# Tuning a Nanobody Against a Bacterial Arsenate Reductase

The target is arsenate reductase from *Kordiimonas sediminis*, possibly one domain of it.

Target sequence: MDAEGTAYNYHDFRKDGLDLALVERMLAGVGADTLVNKRGTTWRKLTDEQKAAVETDQVASLLVANDALIKRPVWEKDGVFRTGFAAKDMDALQTWLKS

Starting nanobody sequence: QVQLQESGGGLVQAGGSLRLSCAASGRTDGIFLTGWYRQAPGKERELVATISPGGITKYADSVRGRFTIARDNAKNTVYLQMNSLNPEDTAVYYCNAERVDEETGELEDYWGQGTQVTVSS

No laboratory affinity measurements support what follows; the structures and the binding outcomes alike are computed predictions. Residues are numbered sequentially along each chain as shown.

## The middle of CDR3, residues 104 to 107

The first candidate carried one replacement, threonine 104 to aspartate, in CDR3, the third binding loop. Its predicted effect on binding was neutral, so the starting design remained the incumbent. Threonine 104 had made a backbone hydrogen bond to the target's Asn37, in a loop, and Asp104 made the same one. Because the nanobody's backbone supplies that bond, a new side chain need not disturb it.

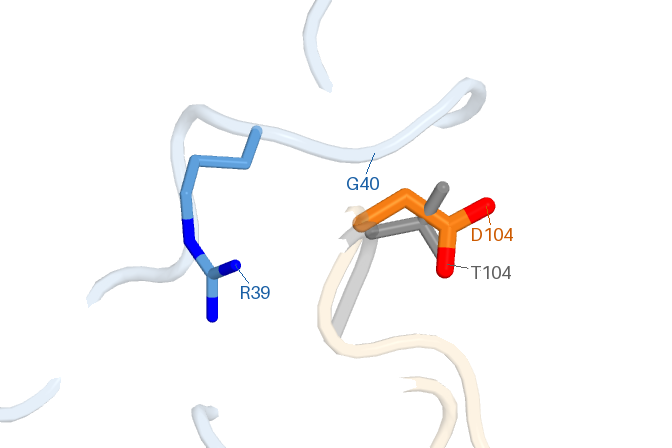
Threonine 104 to aspartate, near the target's Arg39 and Gly40, with the old side chain in gray, the new one orange and the target's residues blue. The close-ups each come from a single predicted structure, whose polar contacts are dashed; some don't hold up in repeat predictions, and the text doesn't count them.

The second candidate combined threonine 104 to isoleucine, glycine 105 to tyrosine and leucine 107 to valine. With all three in place, the nanobody was predicted to bind better, and it became the incumbent. Ile104 kept the backbone bond to Asn37 and added packing on Arg39 and Gly40. Gly105 had made only slight contact with the target, whereas Tyr105 packed on Asn37, Arg39, Lys71 and Gly84 and shared a backbone-to-backbone hydrogen bond with Arg72. Val107 still lay against Arg72, as Leu107 had. The large new aromatic surface at 105 probably helped, but the three replacements were not separated.

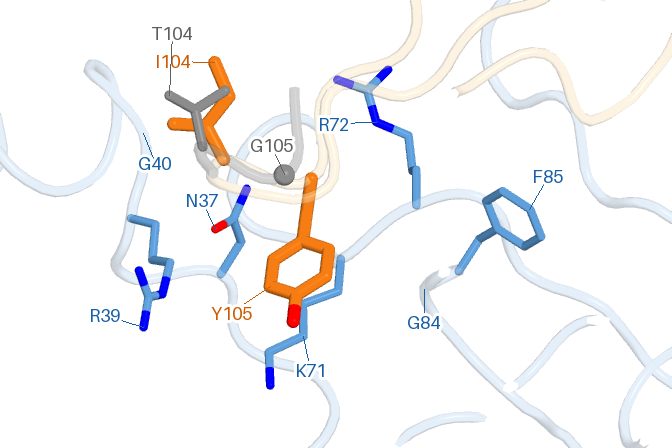
Threonine 104 to isoleucine and glycine 105 to tyrosine, among the target's Asn37, Arg39, Gly40, Lys71, Arg72, Gly84 and Phe85.

## CDR2 and its neighbors

Next came lysine 58 to arginine, in CDR2. The nanobody's hold on the target was predicted to loosen, and the incumbent stayed. Lys58 had only grazed the target's Tyr8, while Arg58 formed a salt bridge with Asp16. Glu106 also gained hydrogen bonds to Thr41, but Gly54 lost its backbone bond to Gln94, on a target helix. The positive charge was conserved and contacts were both won and lost, so they do not clearly explain the result.

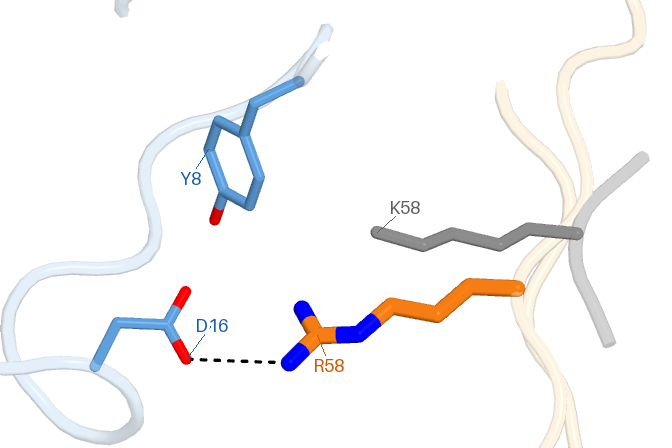
Lysine 58 to arginine, near the target's Tyr8 and Asp16.

The following candidate joined phenylalanine 32 to histidine in CDR1, isoleucine 56 to phenylalanine in CDR2 and glutamate 102 to arginine in CDR3. Its binding was predicted to be far worse than that of the incumbent, which was kept. Before the change, Phe32 packed on Tyr10, Pro73 and Trp75; Ile56 on Tyr8, Leu97 and Lys98; and Glu102 on Ala86. The model could not place the new complex reliably, so there are no new contacts to compare. Histidine is more polar than phenylalanine and may have suited the greasy site at 32 poorly, but no single replacement can be blamed.

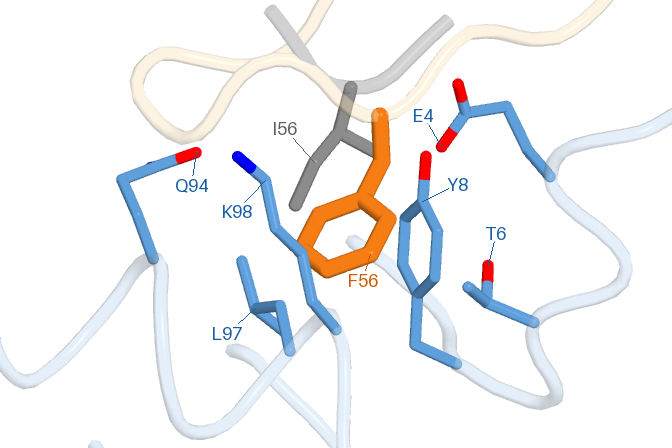
Isoleucine 56 to phenylalanine, laid onto the earlier design's pose beside the target's Glu4, Thr6, Tyr8, Gln94, Leu97 and Lys98.

Another candidate brought together isoleucine 56 to tyrosine, glutamate 103 to aspartate and tyrosine 105 to phenylalanine. The model had this set weakening the interface, and the incumbent stood. Tyr56 packed on Tyr8, Asn9 and Leu97 and bonded to the backbone of Leu97, but it gave up Lys98. Residue 103 made only marginal contact with Arg39 in either form. Phe105 kept most of tyrosine's packing but lost Gly84. Nearby, Ser52 and Gly54 lost hydrogen bonds to Gln94, and Gly54 another to Lys98. Those lost polar contacts may account for the decline, though which replacement caused them is unknown.

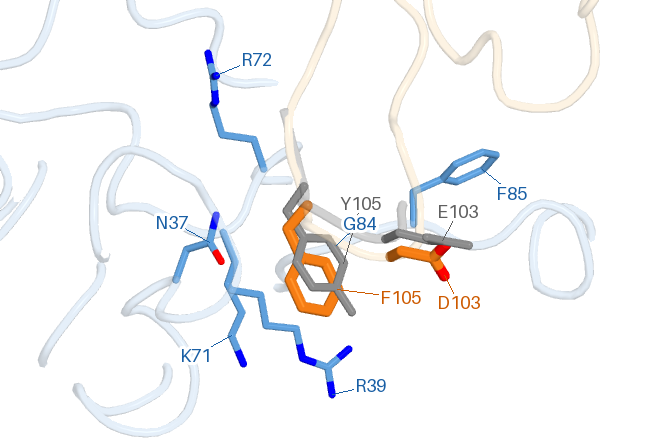
Tyrosine 105 to phenylalanine and glutamate 103 to aspartate, near the target's Asn37, Arg39, Lys71, Arg72, Gly84 and Phe85.

Proline 53 to valine, in CDR2, was then tried alone. The predicted effect was neutral, and the incumbent was retained. Pro53 had packed on Met90; Val53 reached Trp75, Met90 and Leu93 and made a backbone hydrogen bond to Gln94. In exchange, the bonds from Ser52 and Gly54 to Gln94, and from Gly54 to Lys98, disappeared. The added greasy contact may simply have offset the lost polar ones.

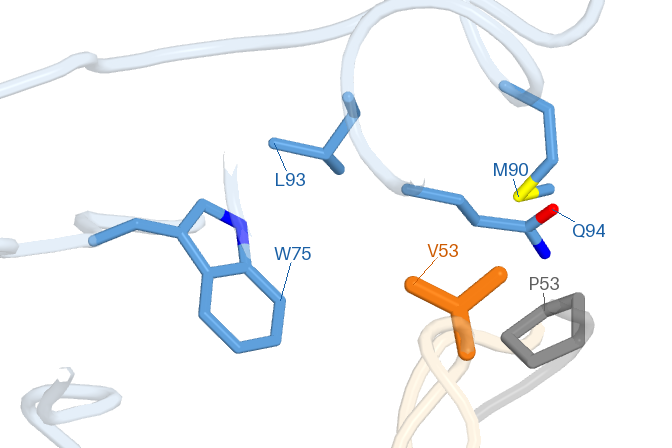
Proline 53 to valine, near the target's Trp75, Met90, Leu93 and Gln94.

Proline 53 to valine returned alongside glutamate 103 to aspartate and glutamate 106 to aspartate. This nanobody was predicted to bind better than the incumbent and replaced it. Val53 now packed on Leu93, and Asp103 still only brushed Arg39. Glu106 had hardly met Arg72, but Asp106 formed salt bridges with both Arg14 and Arg72. Tyr105 also gained a hydrogen bond to Arg39. Since valine 53 alone had been neutral, the gain appears to need one or both aspartates; the opposite charges at 106 offer a likely reason.

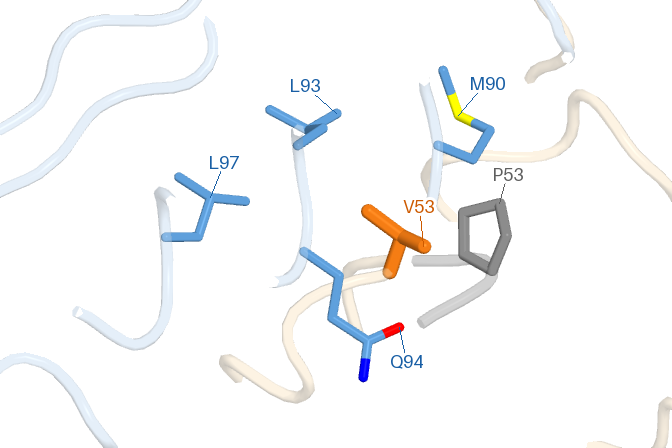
Proline 53 to valine, near the target's Met90, Leu93, Gln94 and Leu97.

## CDR3 from 105 to 109

Tyrosine 105 to leucine was tested by itself. The hold on the target was predicted to loosen, so the incumbent stayed. Leu105 kept its packing on Arg39, Lys71 and Gly84 and its backbone pairing with Arg72, and added a backbone bond to Asn37. It lost tyrosine's packing on Asn37 and the hydrogen bond to Arg39. Leucine has neither an aromatic ring nor a hydroxyl group, which plausibly explains the loss.

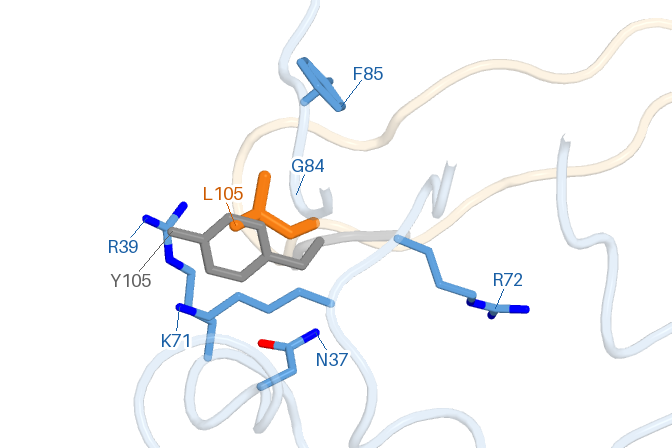
Tyrosine 105 to leucine, near the target's Asn37, Arg39, Lys71, Arg72, Gly84 and Phe85.

The next candidate had aspartate 109 to tyrosine as its only replacement. Its binding was predicted to be better than the incumbent's, and it took over that role. Asp109 had made little contact, just grazing Lys15; Tyr109 formed a hydrogen bond to Arg14, on a target helix. A large side chain that can also form hydrogen bonds seems to use this spot better.

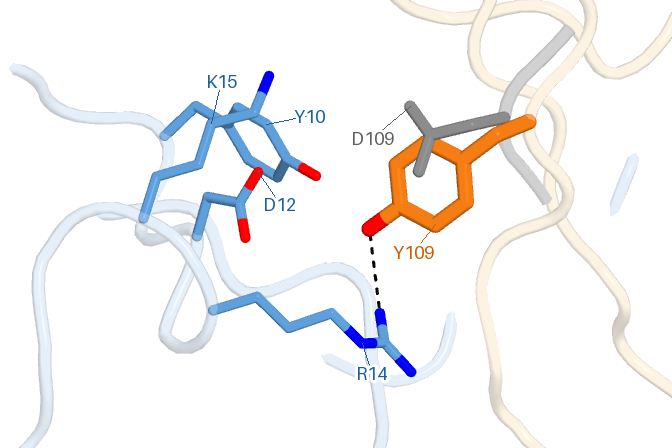
Aspartate 109 to tyrosine, near the target's Tyr10, Asp12, Arg14 and Lys15.

Three replacements followed together: aspartate 29 to glutamate in CDR1, tyrosine 105 to leucine and tyrosine 109 to glutamate. The model predicted a severely weakened interface, and the incumbent remained. Asp29 had lightly touched Ala87 and Met90, but Glu29 had no lasting contact. Leu105 again lost the hydrogen bond to Arg39 and the packing on Asn37. Glu109 exchanged tyrosine's bond to Arg14 for a salt bridge with Lys15. Leucine 105 had already looked costly alone, so it probably contributed; the other shares are unresolved.

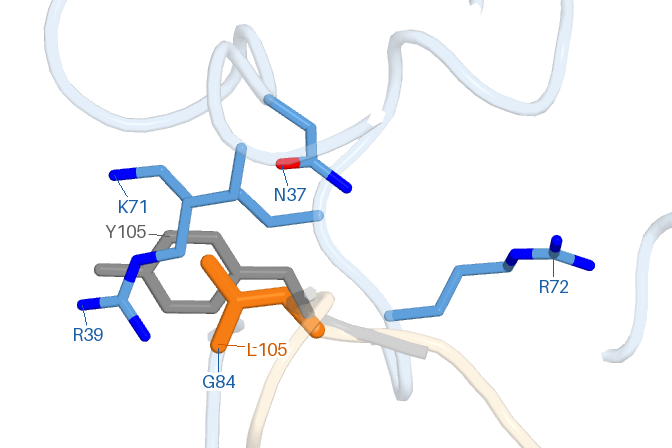
Tyrosine 105 to leucine, near the target's Asn37, Arg39, Lys71, Arg72 and Gly84.

## All three loops

Isoleucine 31 to lysine in CDR1, valine 53 to glutamine and aspartate 103 to lysine came next. The predicted effect on binding was strongly negative, and the incumbent was kept. Ile31 had skimmed Met90, Val53 had packed on Leu93 and Asp103 had lain at the edge of Arg39. The new complex had no trustworthy placement. Lysine at 103 would put positive charge near positive Arg39, one possible problem among three.

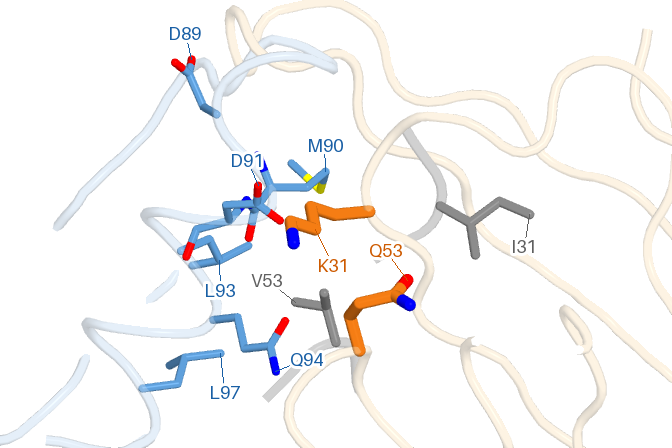
Isoleucine 31 to lysine and valine 53 to glutamine, laid onto the earlier design's pose near the target's Asp89, Met90, Asp91, Leu93, Gln94 and Leu97.

Another set held serine 52 to phenylalanine, valine 53 to asparagine and aspartate 103 to glycine. This nanobody was predicted to bind worse, leaving the incumbent in place. Phe52 kept serine's packing on Trp75 and added Gln94 and Leu97. Asn53 lost Leu93 and barely met Gln94, while Gly103 changed little at Arg39. Polar asparagine is a poor match for greasy Leu93, which may have outweighed the gains at 52.

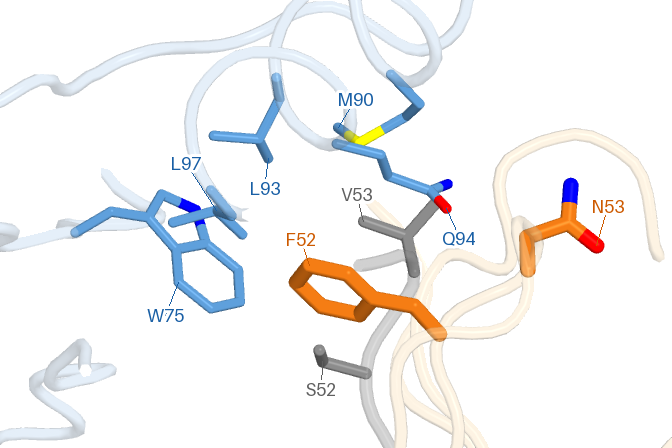
Serine 52 to phenylalanine and valine 53 to asparagine, near the target's Trp75, Met90, Leu93, Gln94 and Leu97.

Aspartate 29 to leucine, aspartate 106 to asparagine and tyrosine 109 to arginine were then combined. The hold was predicted to loosen greatly, and the incumbent stayed. Asp106 had bridged Arg14 and Arg72, and Tyr109 had bonded to Arg14; Asp29 had contributed little. No reliable pose emerged for the new complex. Asparagine lacks the charge for those salt bridges, and arginine 109 would sit near like-charged Arg14, but the effects cannot be separated.

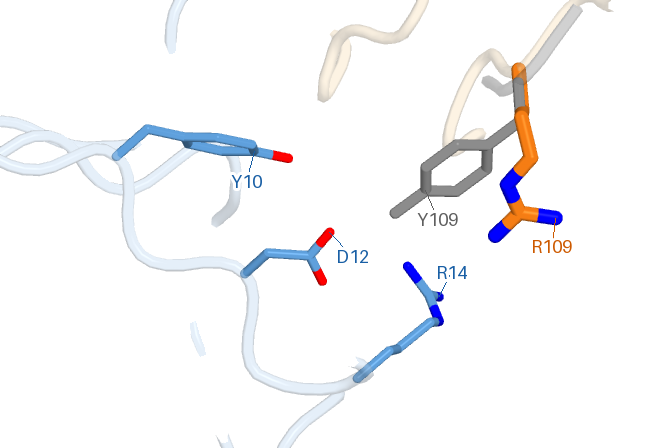
Tyrosine 109 to arginine, laid onto the earlier design's pose near the target's Tyr10, Asp12 and Arg14.

Isoleucine 104 to threonine was made alone. Binding was predicted to be far worse than the incumbent's, so the isoleucine was kept. The backbone bond to Asn37 survived, yet the whole pose shifted: Val53 left Leu93 for Trp75, Phe85 and Met90, Glu98 lost its packing on Tyr10, and Val100 left Ala86. Threonine is less greasy than isoleucine, but the local contacts do not fully explain so large a drop.

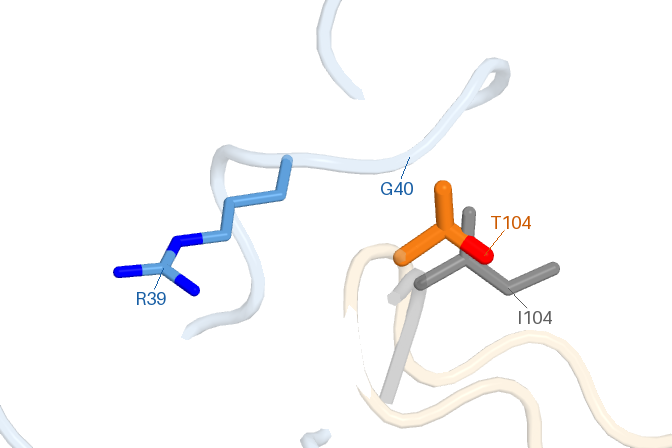
Isoleucine 104 to threonine, near the target's Arg39 and Gly40.

The next candidate paired isoleucine 56 to threonine with aspartate 106 to asparagine and valine 107 to leucine. The model foresaw a much weaker interface, and the incumbent held. Thr56 kept Tyr8 but lost Leu97. Asn106 had no steady contact in place of the two salt bridges, and Leu107 moved from Pro73 to Arg72. Losing the charge at 106 is a plausible main cause, though not an isolated one.

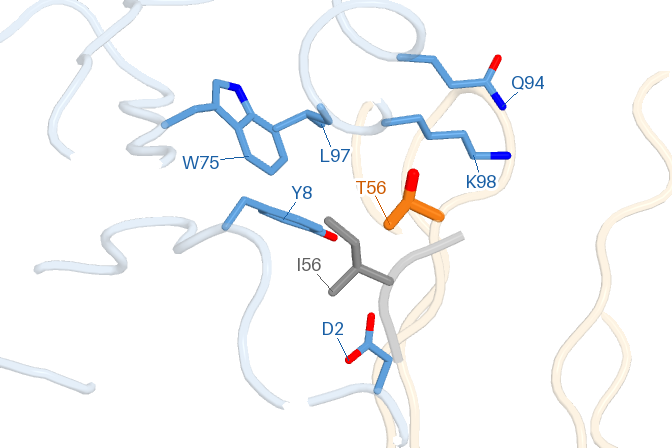
Isoleucine 56 to threonine, near the target's Asp2, Tyr8, Trp75, Gln94, Leu97 and Lys98.

Isoleucine 56 to leucine, valine 100 to isoleucine and aspartate 103 to glycine were tried as a set. The predicted effect was about neutral, and the incumbent was not replaced. Leu56 exchanged Leu97 for Thr6 and gained a backbone bond to Tyr8, which it still packed on. Ile100 kept Pro73, Phe85 and Ala86 but exchanged Ala87 for Met90. Gly103 remained marginal. Greasy side chains replaced greasy ones at 56 and 100, which may be why little changed.

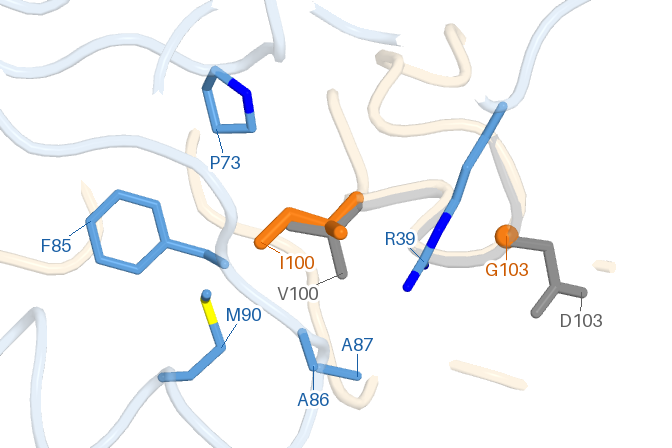
Valine 100 to isoleucine and aspartate 103 to glycine, near the target's Arg39, Pro73, Phe85, Ala86, Ala87 and Met90.

Serine 52 to isoleucine, aspartate 103 to glutamate and tyrosine 105 to glycine formed another set. This nanobody was predicted to bind far worse, and the incumbent was retained. Ile52 left Trp75 for Tyr8, and Glu103 gained a backbone bond to Arg39. Gly105 kept only faint contact with Asn37 and Arg72, and Val100 lost Ala86 and Ala87. Removing tyrosine's whole side chain probably mattered, but the test was not clean.

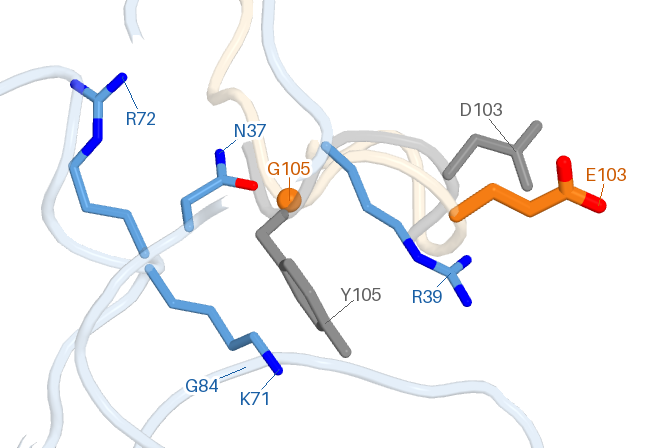
Tyrosine 105 to glycine and aspartate 103 to glutamate, near the target's Asn37, Arg39, Lys71, Arg72 and Gly84.

## The finished interface

The overall best was the incumbent that gained tyrosine 109. It was predicted to bind far better than the starting design, with moderate confidence in its modelled interface.

Final nanobody sequence: QVQLQESGGGLVQAGGSLRLSCAASGRTDGIFLTGWYRQAPGKERELVATISVGGITKYADSVRGRFTIARDNAKNTVYLQMNSLNPEDTAVYYCNAERVDEDIYDVEYYWGQGTQVTVSS

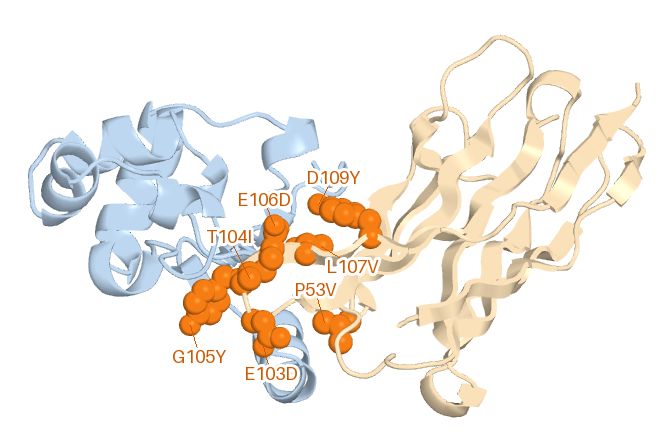
The whole final complex, with the target pale blue, the nanobody pale orange and the side chains that differ from the start shown as orange spheres.

## What this target wants from a binder

The predictions favor a CDR3 that meets the target's basic patch with aromatic and acidic side chains. At 105, tyrosine suits Asn37, Arg39, Lys71 and Gly84; leucine alone was worse, and the sets with phenylalanine or glycine also fell. At 109, tyrosine near Arg14 beat aspartate in a clean test, while glutamate and arginine appeared only in failing sets. At 106, aspartate can bridge Arg14 and Arg72, and both sets that neutralized it with asparagine fared far worse.

At 104, isoleucine is favored over threonine in the later design, even though the backbone bond to Asn37 tolerates either. Greasy side chains also fit elsewhere: valine or isoleucine at 100, isoleucine or perhaps leucine at 56, and valine at 53, though valine 53 gave no gain alone. Lysine 58 is best left as it is, since even arginine was predicted to be worse.

The predictions advise against polar replacements at 53, loss of the negative charge at 106 and a smaller side chain at 105. Evidence at 52, 103 and 107 comes only from combined replacements, so preferences there remain open.